Designing a minibinder against a bacterial PadR protein

The target is a bacterial transcription regulator PadR N-terminal domain-containing protein.

Target sequence: MEDNSGHLKKFQKELSAGTVSLVLLAVLAQSRQPMYGYQIAKRLEEVGEGVLAGKQSALYPVLRNLEGAGLLASEVEPSISGPPRRYYRITKQGREVLRDWVDAWSATRDSVDAVLQGGV

Starting binder sequence: DKKEEEEKLLEEFRDWLENSPEDKAFGKDILKDEENRNQFLFDASALLEAKDKSPEALKDAIESAEDSWVSDKAVALLLRFLDQ

Backbone model:
Amino acid sequence: MEDNSGHLKKFQKELSAGTVSLVLLAVLAQSRQPMYGYQIAKRLEEVGEGVLAGKQSALYPVLRNLEGAGLLASEVEPSISGPPRRYYRITKQGREVLRDWVDAWSATRDSVDAVLQGGV
Amino acid sequence: DKKEEEEKLLEEFRDWLENSPEDKAFGKDILKDEENRNQFLFDASALLEAKDKSPEALKDAIESAEDSWVSDKAVALLLRFLDQ
Repeated sequence: MEDNSGHLKKFQKELSAGTVSLVLLAVLAQSRQPMYGYQIAKRLEEVGEGVLAGKQSALYPVLRNLEGAGLLASEVEPSISGPPRRYYRITKQGREVLRDWVDAWSATRDSVDAVLQGGV
Repeated sequence: DKKEEEEKLLEEFRDWLENSPEDKAFGKDILKDEENRNQFLFDASALLEAKDKSPEALKDAIESAEDSWVSDKAVALLLRFLDQ
């Protein structure tokens, strides 16, 4: 019984690692405005608790990787008071990639569900 | 609750600023902008979370705060607050 909690945590971490980029691109594609880190994190929490594997620190490495791949862009915007903030938006290439990833996700979901319907 | 933890952290930050004359003015400027306040507290919470996990996680969280802020002054203030 206690051994199983470690297996579940590992599985949830792997699911998060495989899906967070998809969800993050989708969130930014759905947004009418660029979003800064806090806004993105809050939107991901509203979608589901498991996206960041419960770790706020996991957001920025994903944003950095997606920007480095050209799927996001960021710009610095002034604040009413204090230092400026960095805002992120999906690029044209990011939208094209998102469409492919949604199709890949749908195929994966269907395959997994078909196996699970076989009885567990 | 993350919201409750953020509110507690905000109270701690306000209290710390009252006793930190070198940082007080800049810290108050951050707090005047609601979005900066939210971002600052989010980064602070992420750093505290990472500090409890590993030196590697802490390094990643510091780099994330540097990405969030285009100001070395804001990152330095954040680190001083959390090192108290």

Every structure and outcome here comes from computation, and none has been measured.

Trial 1 makes K2→L and D33→N in the starting binder, our first parent. The predicted interaction with the target suffers. In the parent, K2 only grazes target E45, while D33 forms a salt bridge with target R85 and a hydrogen bond to the backbone of target I80. The variant cannot be placed reliably. Losing the charge of D33 is a plausible cause, but the mutations are not separated.

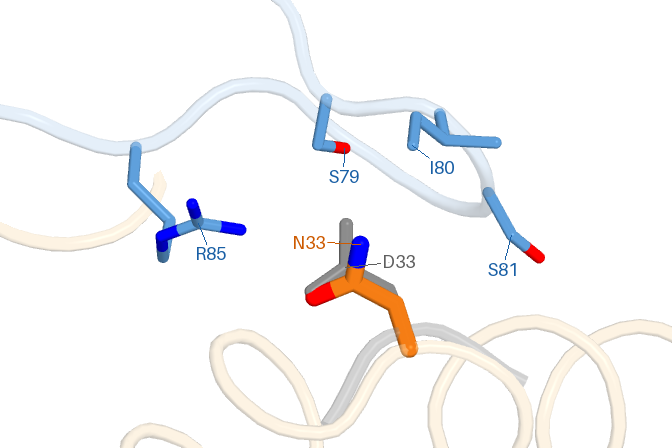
D33→N near target I80, S81 and R85, with the old side chain gray, the new one orange and target residues blue. These views use one predicted model apiece and draw its polar contacts as dashes; the text counts only contacts that most of the models share.

Trial 2 makes N36→D. Seemingly, the variant's predicted affinity is far lower than the parent's. Binder N36 hydrogen-bonds to target S79 and R85 and to the backbone of target S81 and P83. Aspartate lacks the amide's hydrogen-bond donor, which may matter in this parent, though there is no trustworthy complex to inspect.

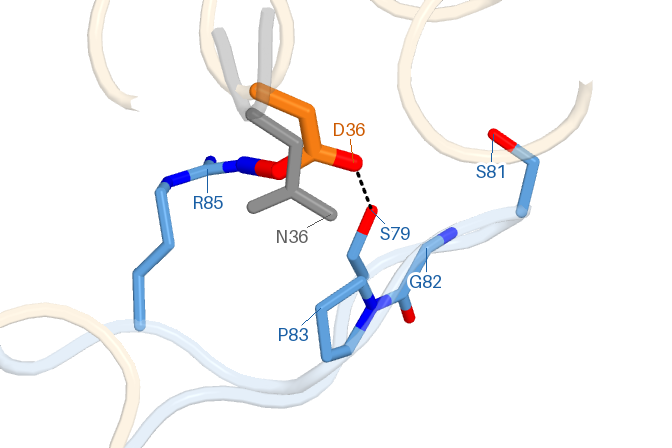
N36→D among target S79, S81, P83 and R85.

Trial 3 pairs K3→D with S64→D. The variant is predicted to bind about as strongly as the parent. Binder position 3, previously without a steady partner, gains a salt bridge to target K42. Binder D64 keeps serine's packing against target Y60 and pairs with target R64, but binder D67 loses its own bridge to that arginine. A new salt bridge may simply replace an old one.

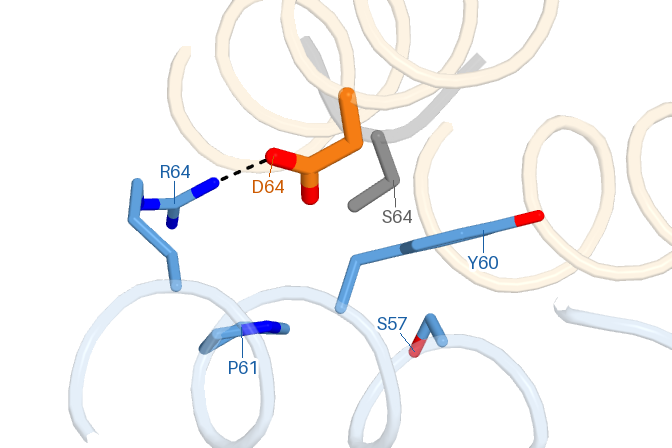
S64→D beside target Y60 and R64.

In trial 4, with K32→S and S68→A, the modelled binder appears to hold the target about as tightly. Binder position 32 skims target S81 either way. Binder A68 trades a hydrogen bond to target Y60 for packing and keeps its backbone bond to target R86, so the serine hydroxyl seems dispensable.

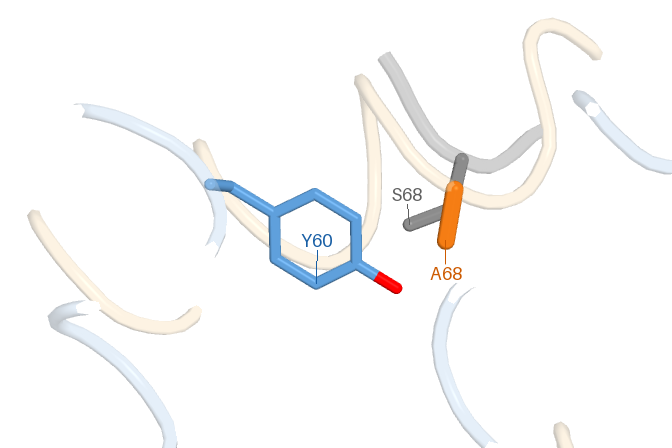
S68→A beside target Y60.

Trial 5 brings D29→H and E49→L: predicted binding goes down sharply. The parent's D29 bonds through its backbone to target S81, and its E49 lies at the fringe of target G54, K55 and Q56. No convincing placement emerges for the variant, and these modest contacts do not explain so large a loss.

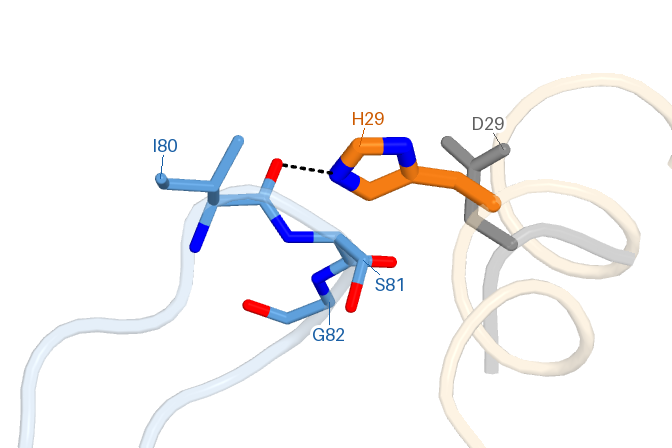
D29→H near target I80, S81 and G82.

In trial 6, F42→Y and S64→E are of little consequence for predicted binding. Binder Y42 still rests against target Y38, A41 and Q56 and adds a hydrogen bond to the Q56 backbone, while binder E64 stays against target Y60. Binder D67 and S68 lose their backbone bonds to target R86, perhaps cancelling the gain.

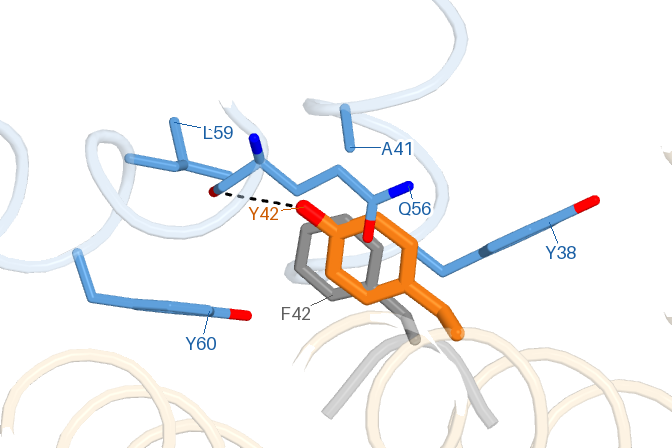
F42→Y among target Y38, A41, Q56 and Y60.

Trial 7 combines K2→L with D43→M. The computed interaction suffers. In the parent, K2 and D43 make only glancing contact with target E45 and Y60, respectively, and the variant's position is uncertain. Both mutations exchange charge for hydrophobic surface, but the contacts leave the cause open.

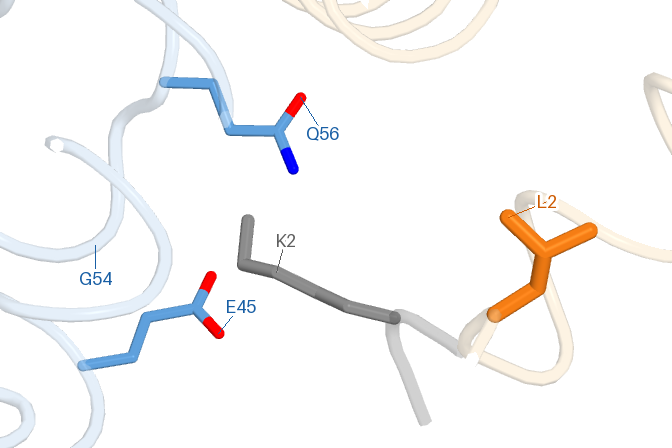
K2→L near target E45, G54 and Q56, with the variant laid onto the parent's pose.

Trial 8 makes E35→D and W69→M. The variant's predicted affinity is higher than the parent's. The shorter acid at binder position 35 keeps a hydrogen bond to target Y36 and packing against target Y36 and R85, and adds a salt bridge with R85. Binder M69 only brushes target P83, where tryptophan packed, while binder S71 now meets that proline. Either mutation could be responsible, and both pass into the new parent.

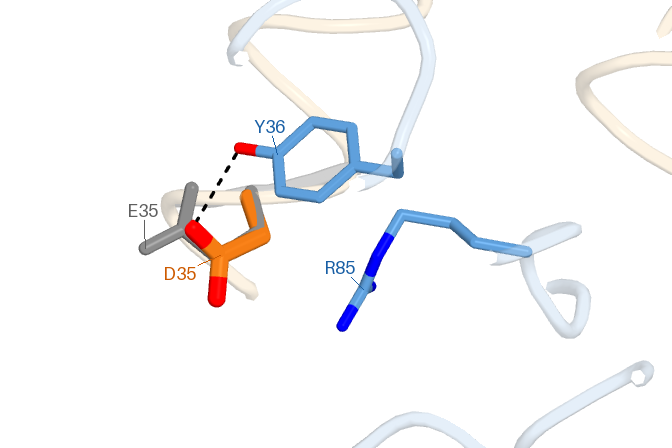
E35→D beside target Y36 and R85.

Trial 9 tests D29→S with S64→D. The variant is expected to bind about as strongly as the parent. Binder S29 preserves the bond to target S81, understandably, since it comes from the binder's backbone. Binder D64 again adds a salt bridge to target R64, while binder A46 loses contact with target Q56. Neither mutation is kept.

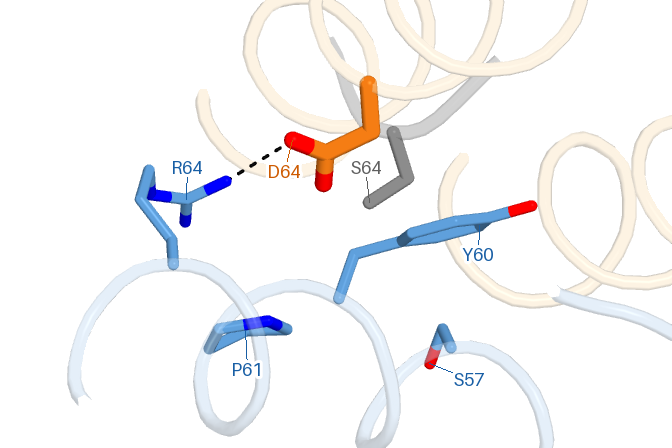
S64→D with target S57, Y60, P61 and R64.

In trial 10, with D33→T and D35→R, the modelled binder appears to hold the target far less tightly. Both aspartates of the parent form salt bridges with target R85. The variant has no dependable pose, but removing two acids and introducing a positive charge near that arginine probably turns attraction into repulsion.

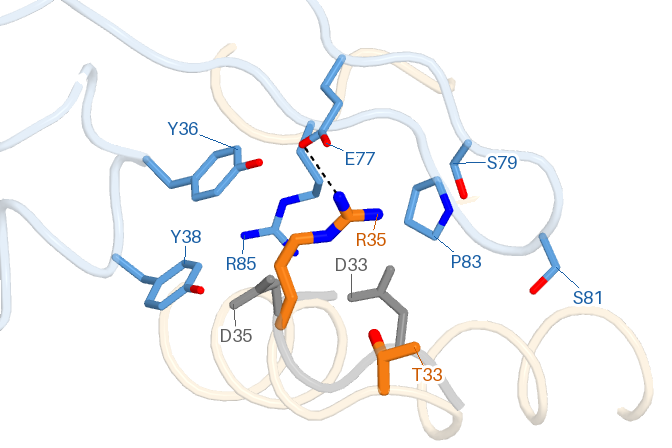
D33→T and D35→R around target Y36, S81 and R85.

Trial 11 brings D29→E and I30→V: predicted binding goes down. Binder E29 keeps its backbone bond to target S81 and adds packing there, and V30 still touches target P83. Nearby, however, binder F26 leaves target P83, binder D33 loses its bond to target I80, and binder N36 stops packing against target R85. Even conservative changes in size may unsettle the fit around this target loop.

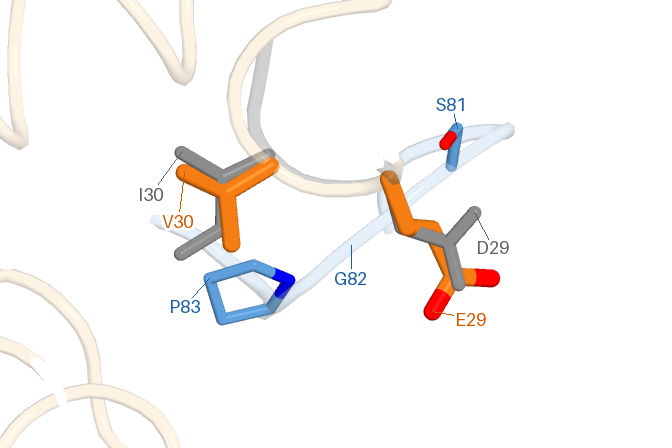
D29→E and I30→V along target S81, G82 and P83.

In trial 12, E6→R and E63→P are very harmful to predicted binding. Binder position 6 gives up a salt bridge with target K42 for one with target E45, also reaching target Y38 and Q56. Binder position 63 has no steady target contact before or after, but it lies in helix 4, which proline could distort. Binder K2, F26 and N36 also lose contacts, so the damage may be indirect.

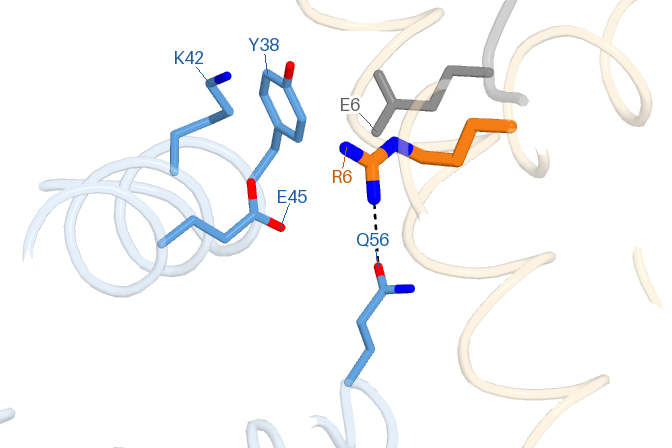
E6→R among target Y38, K42, E45 and Q56.

Trial 13 makes Q39→E and V70→D. The predicted interaction is essentially unaffected. Binder E39, shaped much like glutamine, retains hydrogen bonds to target Y60 and the Y38 backbone, loses the one to target G37, and gains packing against target R85. Binder D70 still meets target V76 but no longer P84. Gains and losses seem to balance.

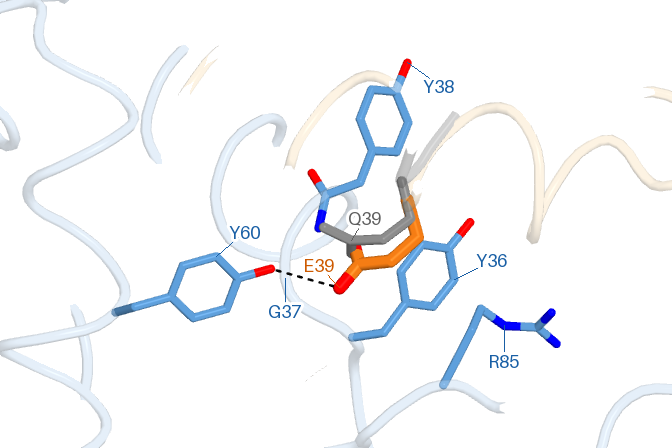
Q39→E among target Y36, Y38, Y60 and R85.

Trial 14 makes N36→T alone. Seemingly, the variant's computed affinity is higher than the parent's. Threonine keeps the hydrogen bonds to target S79, R85 and the S81 backbone. It gives up the bond to target P83 and packing against R85, and instead lies against target G82 and P83. A hydroxyl alongside a methyl group probably suits this partly polar, partly nonpolar loop, even though binder D35 loses its salt bridge. T36 is carried forward.

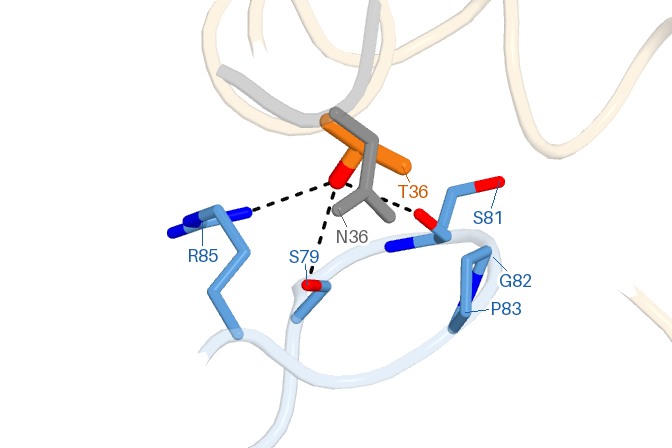
N36→T among target S79, S81, G82, P83 and R85.

Trial 15 tests Q39→L with F42→Y. The variant is predicted to bind far less strongly than the parent. Binder Q39 hydrogen-bonds to target Y60 and the backbone of target G37 and Y38, while binder F42 nestles among those residues and target A41, Q56 and L59. No reliable complex results. Since Y42 is tolerated in trial 6, suspicion falls on leucine, whose side chain cannot hydrogen-bond, although it is not tested alone.

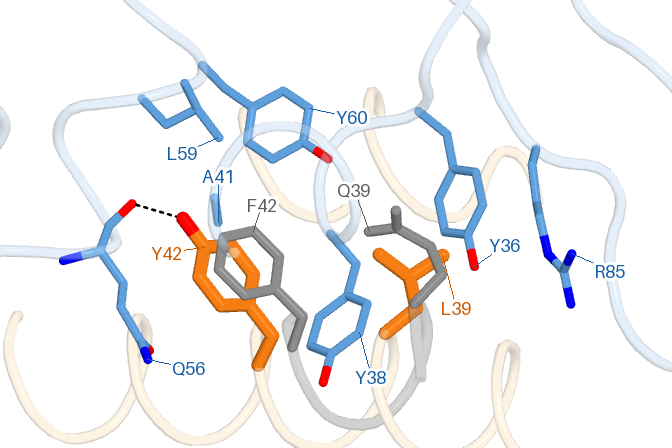
Q39→L and F42→Y among target Y36, Y38, Q56 and Y60.

In trial 16, with A46→L and S64→D, the modelled binder appears to hold the target more tightly. Binder A46 touches only target S57, whereas leucine also reaches target Q56 and Y60. Binder D64 turns a hydrogen bond with target R64 into a salt bridge, while binder S45 and E49 lose hydrogen bonds. Earlier pairs containing S64→D bring no gain, which hints that leucine's packing matters, but no variant isolates it. Both mutations join the parent.

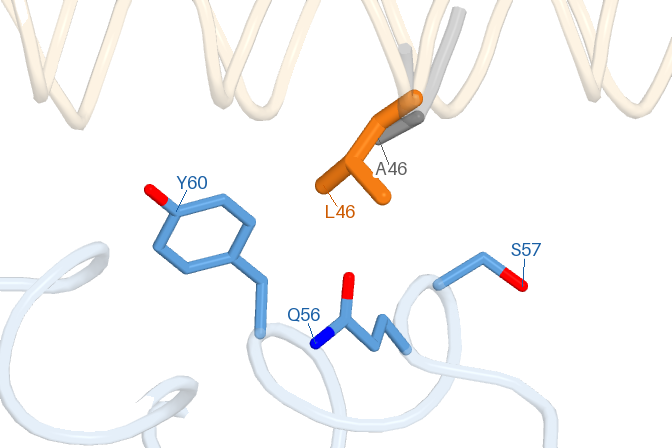
A46→L beside target Q56, S57 and Y60.

Trial 17 brings T36→D: predicted binding stays roughly put. Aspartate loses threonine's packing but keeps the bond to target S79, bonds to the backbone of target G82 instead of S81, and forms a salt bridge with target R85. Compare trial 2, where the same residue is very costly: its effect apparently depends on the surrounding binder sequence. The parent keeps T36.

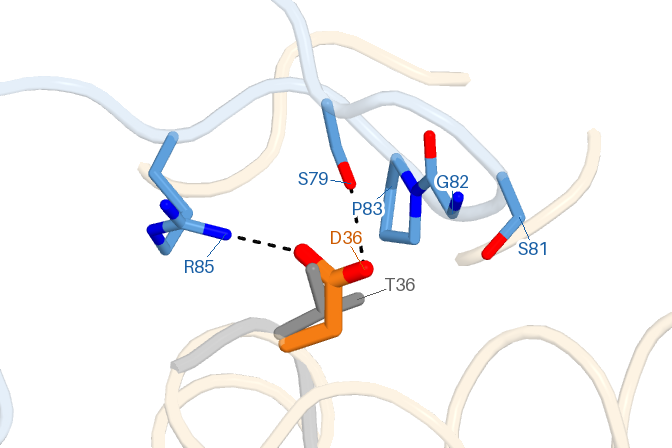
T36→D among target S79, G82 and R85.

In trial 18, K2→L and N38→F are very harmful to predicted binding. The binder shifts on the target. Its position 38 moves from target Y38 to Y60, and its position 2 from target E45 to the edge of R86. Binder E6, D29 and I30 lose their contacts with target K42, S81 and P83, respectively. The bulky ring may not fit the original arrangement, though every variant containing K2→L also fares worse.

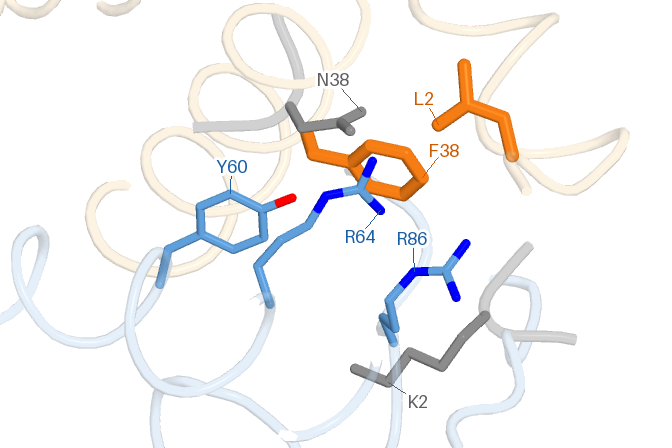
K2→L and N38→F with target Y60, R64 and R86, the parent laid onto the new pose.

The best design overall comes from trial 16. It carries E35→D, N36→T, A46→L, S64→D and W69→M, has a confidently modelled interface, and is predicted to bind far better than the starting binder.

Final binder sequence: DKKEEEEKLLEEFRDWLENSPEDKAFGKDILKDEDTRNQFLFDASLLLEAKDKSPEALKDAIEDAEDSMVSDKAVALLLRFLDQ

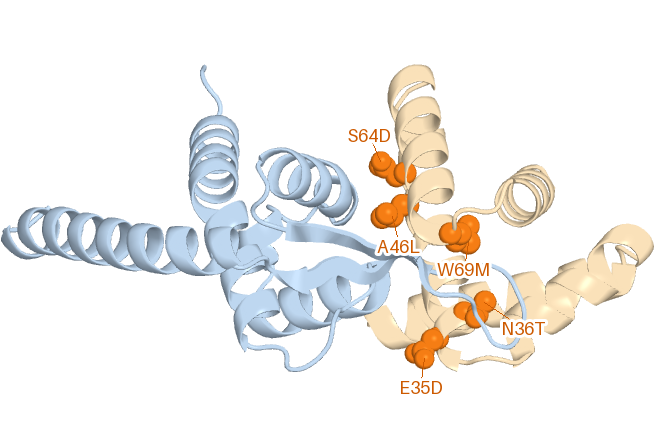
The whole final complex, with the target pale blue, the binder pale orange and side chains that differ from the start as orange spheres.

The predictions favor a binder whose helix 3 carries much of the interface. Near target R85 and the loop from S79 to P83, they favor short acids at binder positions 33 and 35 and a small hydrogen-bonding residue at 36, threonine or, in the final background, aspartate. Binder F26 and I30 supply nonpolar cover for target P83. Toward target Y38 and Y60, they favor glutamine or glutamate at binder position 39, an aromatic ring at 42, and leucine at 46 together with an aspartate at 64 facing target R64.

The changes to avoid are inferred mostly from paired mutations. The predictions disfavor removing acids or adding positive charge near target R85, hydrophobic replacements at binder positions 2, 38 and 39, resizing binder residues 29 and 30 together, and proline within binder helix 4.